Antibody Fv design against a Micromonosporaceae protein

The target was a pyridoxamine 5'-phosphate oxidase N-terminal domain-containing protein from Micromonosporaceae.

Target sequence: MRTGEQAIGAESDLCHVGHWLAEVQEATFRRARPATEGAYPPENRMSGPQLVAQLTSGRYGVLATSRTDGRPHAVPTGLVLHHRSVWLPVTGGAVRLANVAAHPWASVVMIEGDGPTHALVILEGPAVVDRPDQGVLRTARQEMSWASSWIRLSPEKVFSYAGSALRSA

Starting Fv, each chain numbered sequentially: VH: EVQLVQSGAEVKKPGESLKISCKGSGYDFTEYDIGWVRQMPGKGLEWMGIIYPGVSTTRYSPSFQGQVTISADKSISTAYLQWSSLKASDTAMYYCARVDPWYLNMEFWGQGTLVTVSS VL: DIQMTQSPSSLSASVGDRVTITCRASQSIYDDVNWYQQKPGKAPKLLIYAASKLQSGVPSRFSGSGSGTDFTLTISSLQPEDFATYYCQQDDRTPYTFGQGTKVEVK

All structures and outcomes here come from computed predictions of the interface, and no affinity was measured.

1. Heavy-chain D33E and light-chain D32S replaced two aspartates: the first formed a salt bridge with target Arg131, and the second bridged to target Arg138 and lay against Gln134. Predicted binding was stronger, and both swaps were kept. Glu33 now rested on Arg131, Ser32 hydrogen-bonded to Arg138, and heavy-chain Pro101 gained a backbone hydrogen bond to Arg131. Neither salt bridge was apparently essential.

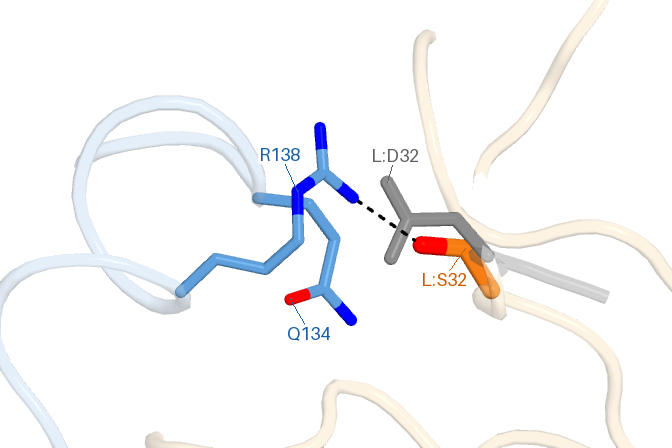
Light-chain D32S beside target Gln134 and Arg138, with the old side chain gray, the new one orange and target residues blue. In every panel, a dashed line is a polar contact in that particular model; the text goes by what most predictions agree on, which may be fewer bonds.

2. Heavy-chain Y52H changed a ring lying against target Asp130 and Arg131, while light-chain S32Q lengthened the serine bonded to target Arg138. The modelled interface deteriorated sharply, and the candidate was dropped. No reliable pose emerged. Histidine may cover this loop less well, or glutamine may have lacked room.

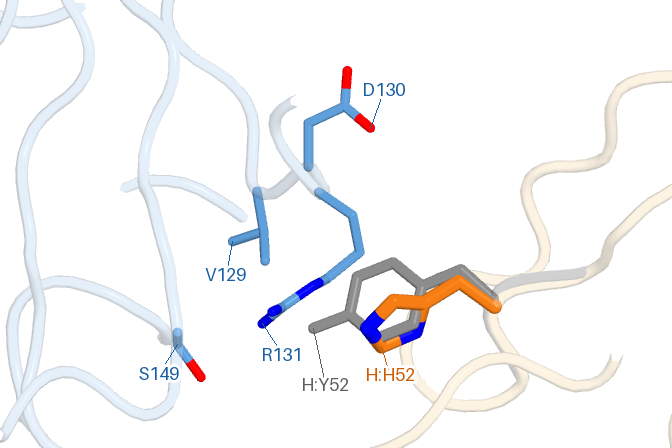
Heavy-chain Y52H, overlaid on the earlier pose, near target Val129, Asp130 and Arg131.

3. Heavy-chain P101Y and Y103S altered CDR-H3, where Pro101 had a backbone hydrogen bond to target Arg131, and Tyr103 had one to target Gln134 and leaned on Arg141. Predicted binding was much weaker, so neither stayed. The antibody could not be placed confidently, perhaps through crowding at 101 or loss of the ring against Arg141.

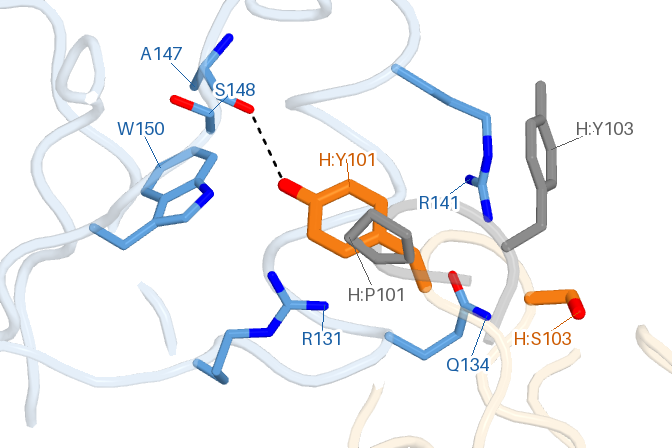
Heavy-chain P101Y and Y103S with target Arg131, Gln134 and Arg141.

4. Heavy-chain P101N alone replaced the same proline, with its backbone bond to target Arg131. The swap was expected to help and joined the best design so far. Asn101 retained the bond and also packed against Arg131, suggesting that a compact polar side chain suits this arginine.

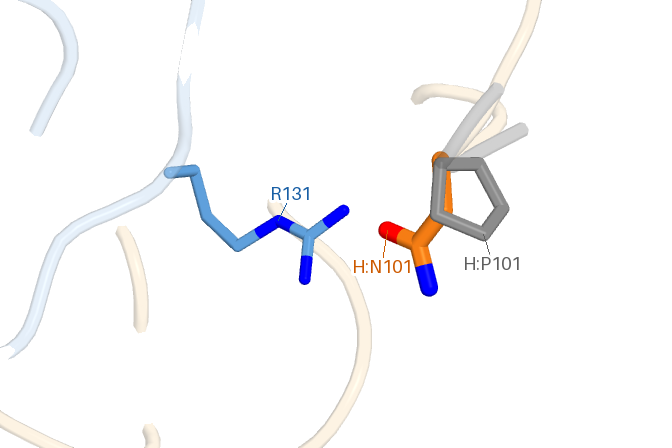
Heavy-chain P101N beside target Arg131.

5. Heavy-chain T57Y enlarged a residue that grazed target Asp130, and light-chain T94I changed one without stable target contact. The pair was expected to hurt badly and was discarded. With no dependable pose, the contacts offered no explanation.

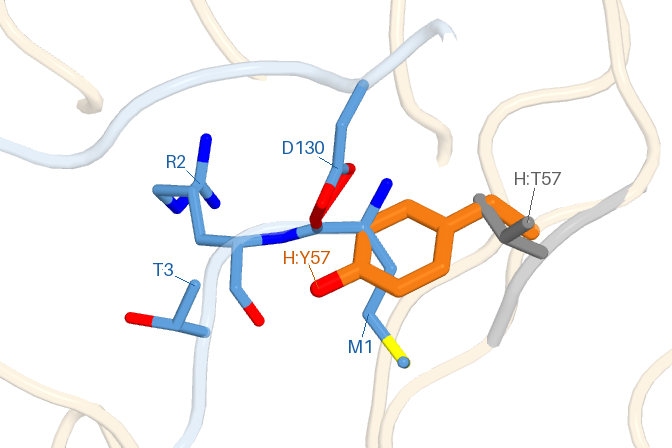
Heavy-chain T57Y, overlaid on the earlier pose, near target Met1, Arg2 and Asp130.

6. Light-chain Y30W enlarged the ring resting on target Arg138. Predicted binding was essentially unchanged, and Tyr30 stayed. Tryptophan lay against the same arginine, so either aromatic face seemed adequate.

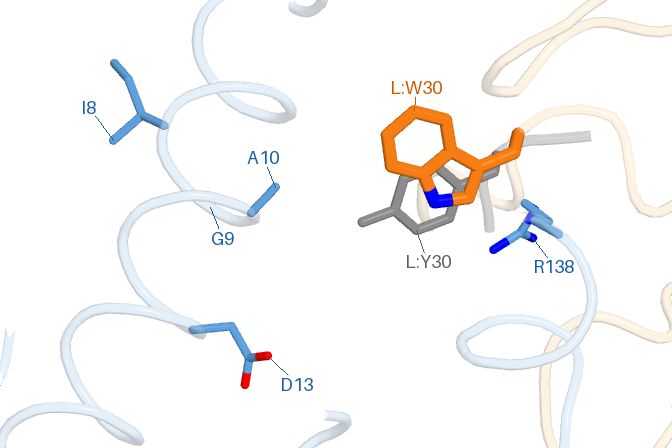
Light-chain Y30W with target Ala10 and Arg138.

7. Heavy-chain E33R and light-chain D31K reversed two negative charges, one against target Arg131 and the other at the fringe of target Arg138. The modelled interface deteriorated severely, and both were rejected. There was no trustworthy pose, but repulsion from the target's arginines was a plausible cause.

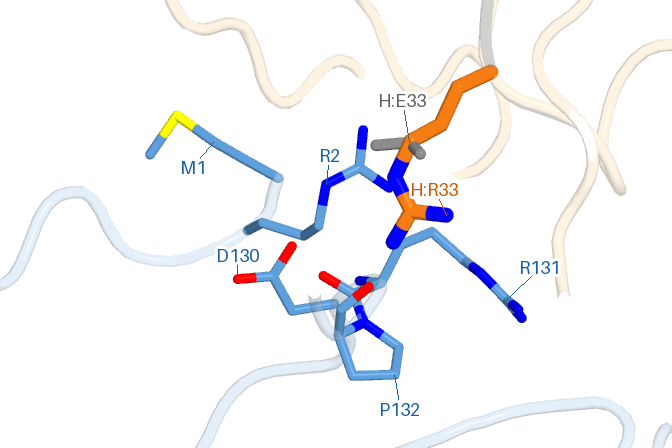
Heavy-chain E33R, overlaid on the earlier pose, near target Asp130, Arg131 and Pro132.

8. Heavy-chain I50N changed a residue with no lasting target contact, and light-chain D92S removed an acid bridged to target Arg138. Predicted binding was weaker, and neither was kept. The pose shifted: Ser92 only brushed target Asp133 and Gln134, Asn50 remained unengaged, and heavy-chain Asn101 gained a hydrogen bond to target Arg131. The lost salt bridge probably mattered, although I50N may have contributed.

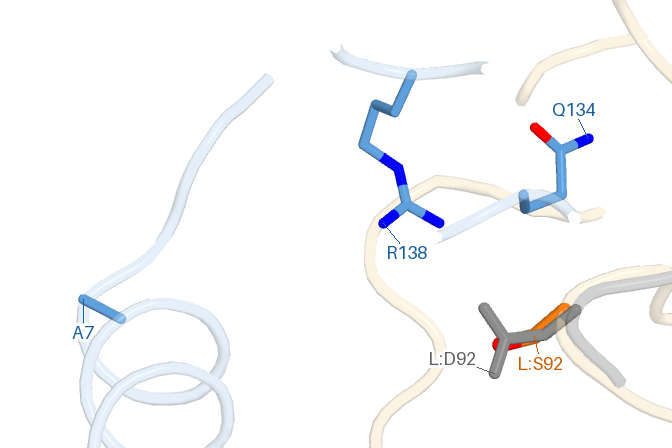
Light-chain D92S with target Ala7, Gln134 and Arg138.

9. Heavy-chain L104I reshaped a side chain nestled against target Asp133, Gln134 and Leu137, while light-chain D91N neutralized one hydrogen-bonded to Gln134. The modelled interface held level, leaving the best design so far unchanged. Ile104 kept the same neighbours, whereas Asn91 scarcely reached Gln134, which suggested that this hydrogen bond was dispensable.

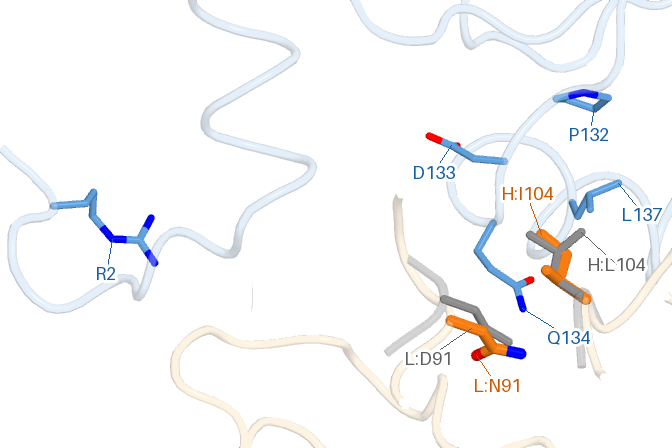
Heavy-chain L104I and light-chain D91N with target Asp133, Gln134 and Leu137.

10. Heavy-chain Y52N removed the ring against target Asp130 and Arg131, and light-chain D91N again replaced the acid bonded to target Gln134. Predicted binding was far weaker, and the candidate was set aside. No convincing pose was found. Since D91N had been tolerated in candidate 9, losing Tyr52 was the likelier cause.

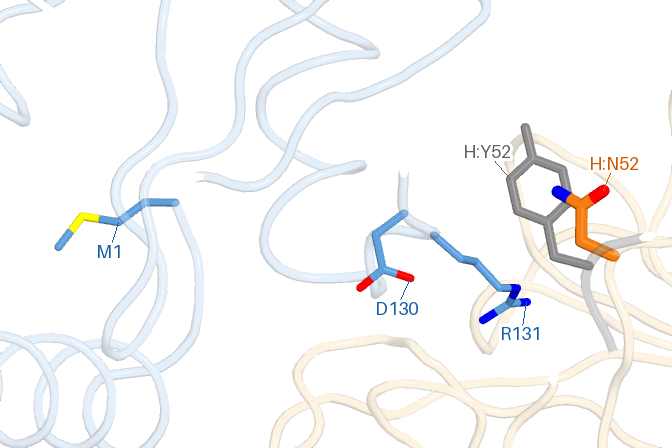
Heavy-chain Y52N with target Met1, Asp130 and Arg131.

11. Heavy-chain L104N put a polar group where leucine met target Asp133, Gln134 and Leu137, and light-chain Y96T shortened a residue skimming Asp133. Together they were expected to hurt greatly and were dropped. The pose became uncertain. Given that isoleucine had been tolerated, position 104 may need a nonpolar surface facing Leu137, though Y96T could also be responsible.

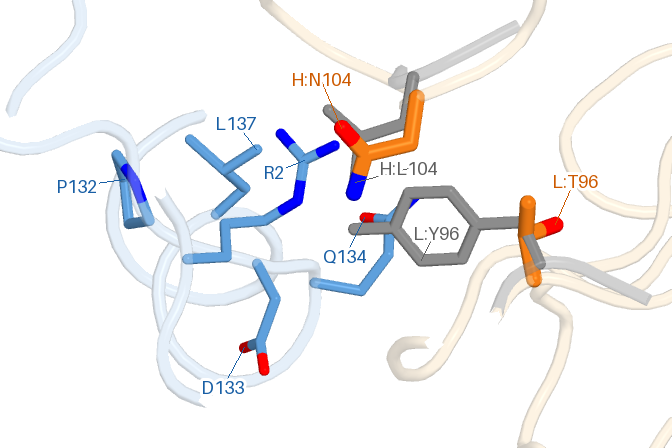
Heavy-chain L104N and light-chain Y96T, overlaid on the earlier pose, near target Asp133, Gln134 and Leu137.

12. Heavy-chain Y52D and T57W replaced the tyrosine on target Asp130 and Arg131 and the threonine just reaching Asp130. The modelled interface deteriorated, so neither was adopted. Asp52 formed a salt bridge with Arg131, and Trp57 covered target Val129 through Arg131. Light-chain Tyr30 reached target Ala10, but heavy-chain Val55 left Val129, and heavy-chain Asn101 traded its packing and backbone bond with Arg131 for another hydrogen bond. The new contacts apparently did not repay those displaced.

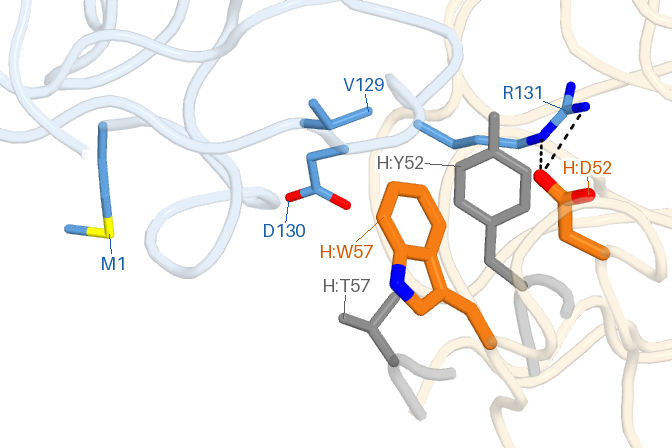
Heavy-chain Y52D and T57W with target Val129, Asp130 and Arg131.

13. Heavy-chain R59Y replaced an arginine that had bridged to target Asp130 at the start but now lacked a stable contact. Light-chain Y96F removed the hydroxyl from a residue grazing target Asp133. Much weaker predicted binding ruled the pair out. No pose was reliable, and such marginal contacts did not explain the loss.

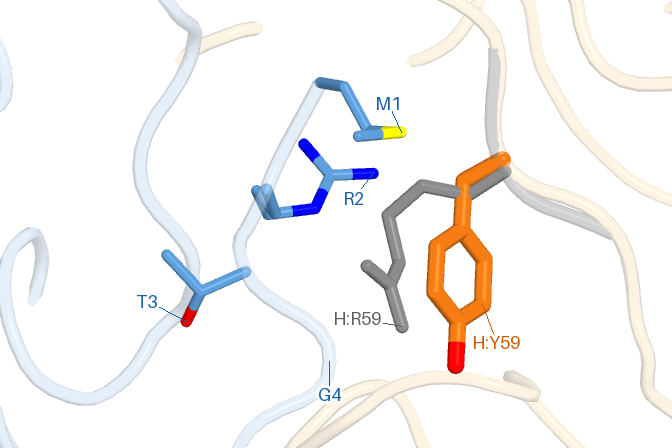
Heavy-chain R59Y, overlaid on the earlier pose, near target Met1 through Gly4.

14. Heavy-chain R59I replaced the same unengaged arginine, while light-chain S32A changed the serine hydrogen-bonded to target Arg138. The modelled interface deteriorated steeply, and both were discarded. Placement was again uncertain. Both swaps tried at 59 removed a positive charge, which might matter near target Asp130, but neither was tested alone.

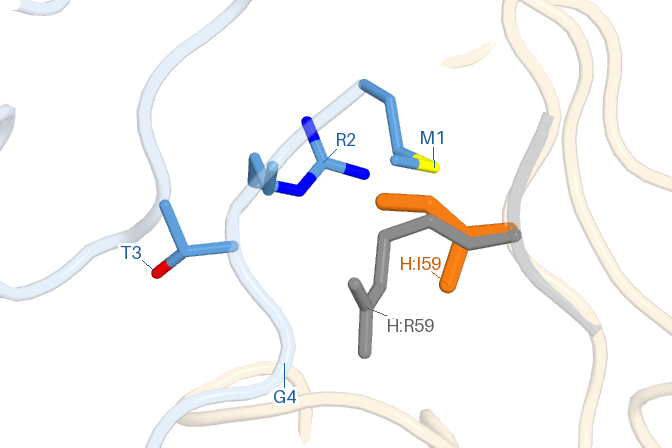
Heavy-chain R59I, overlaid on the earlier pose, near target Met1 through Gly4.

15. Heavy-chain G54F and M106F introduced rings at two positions without consistent target contact. The modelled interface improved, and both were carried forward. Phe54 settled against target Val129, as did heavy-chain Tyr52, and heavy-chain Trp102 reached target Ala147 and Trp150. Covering the nonpolar valine was a likely benefit. Phe106 still had no stable target contact but might have acted through the shape of CDR-H3.

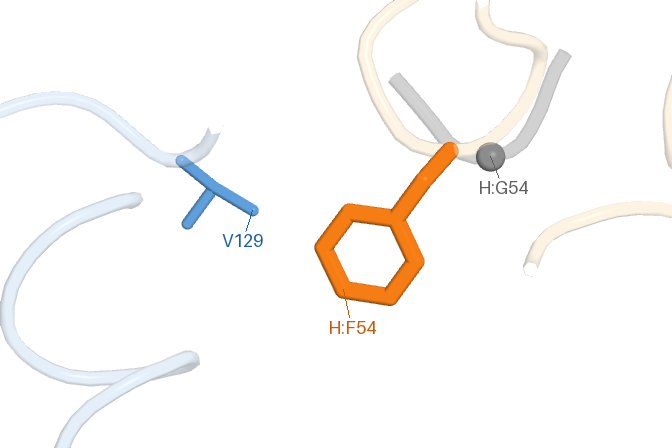
Heavy-chain G54F beside target Val129.

16. Light-chain D91G and D92E changed neighbouring aspartates, the first hydrogen-bonded to target Gln134 and the second bridged to target Arg138. Predicted binding grew stronger, making this the best design so far. Gly91 hardly met Gln134, but Glu92 packed against it, bonded to it backbone to backbone and preserved the salt bridge. Light-chain Arg93 reached target Asp133, and heavy-chain Trp102 gained a backbone bond to Gln134 while leaving target Ala147. Glycine's flexibility and glutamate's reach may together have let the loop sit closer.

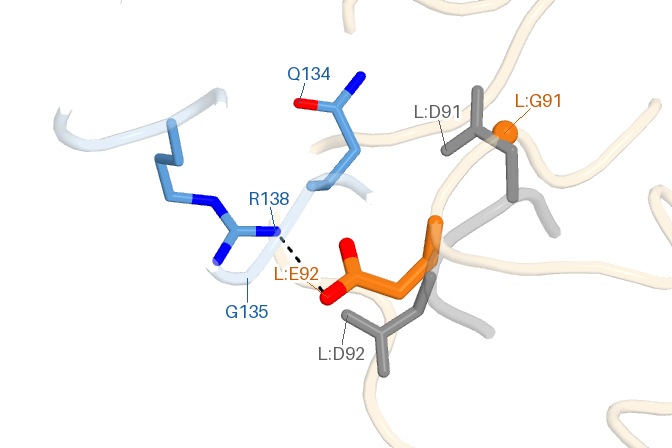
Light-chain D91G and D92E with target Gln134, Gly135 and Arg138.

17. Light-chain D31T replaced an acid in glancing contact with target Arg138. It was expected neither to help nor to hurt, and Asp31 remained. Thr31 made no persistent contact, suggesting that this peripheral charge contributed little.

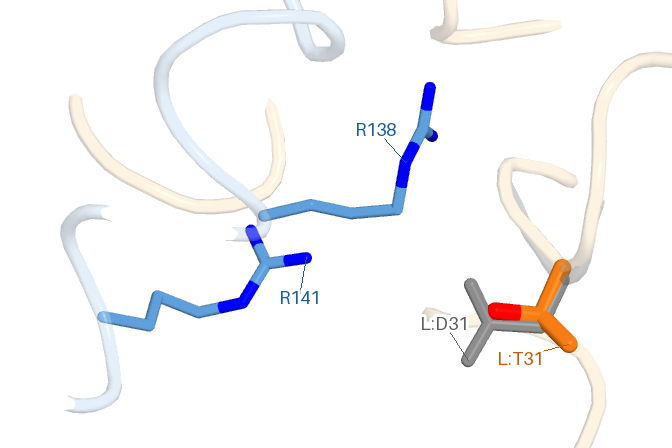
Light-chain D31T with target Arg138 and Arg141.

Candidate 16 was the best overall, with a confidently modelled interface and much stronger predicted binding than the start. It carried heavy-chain D33E, G54F, P101N and M106F, and light-chain D32S, D91G and D92E.

Final Fv: VH: EVQLVQSGAEVKKPGESLKISCKGSGYDFTEYEIGWVRQMPGKGLEWMGIIYPFVSTTRYSPSFQGQVTISADKSISTAYLQWSSLKASDTAMYYCARVDNWYLNFEFWGQGTLVTVSS VL: DIQMTQSPSSLSASVGDRVTITCRASQSIYDSVNWYQQKPGKAPKLLIYAASKLQSGVPSRFSGSGSGTDFTLTISSLQPEDFATYYCQQGERTPYTFGQGTKVEVK

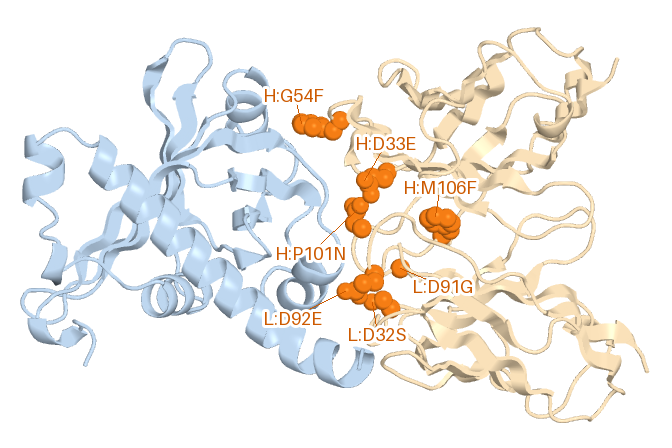
The final complex, with the target pale blue, the binder pale orange and side chains that differ from the start as orange spheres.

The predictions favored an aromatic and aliphatic CDR-H3 against the target helix around Gln134 to Arg141. Heavy-chain Trp102, never varied, lay on target Leu137, Ala140, Arg141, Met144 and Ser145, flanked by heavy-chain Tyr103 on Arg141 and leucine or isoleucine at 104 on Leu137. At target Arg138, they favored an aromatic at light-chain 30 and an acid at light-chain 92, best as glutamate following Gly91.

Along target Val129 to Arg131, the predictions favored heavy-chain Tyr52, Phe54 and Val55 for packing, with Glu33 and Asn101 beside the arginine. Of the retained swaps, only P101N was isolated. The changes to avoid, all inferred from paired swaps, were placing positive charges opposite target Arg131 and Arg138, replacing heavy-chain Tyr52, Arg59 or Tyr103, making heavy-chain 104 polar, and losing light-chain Tyr96 or the acid at light-chain 92.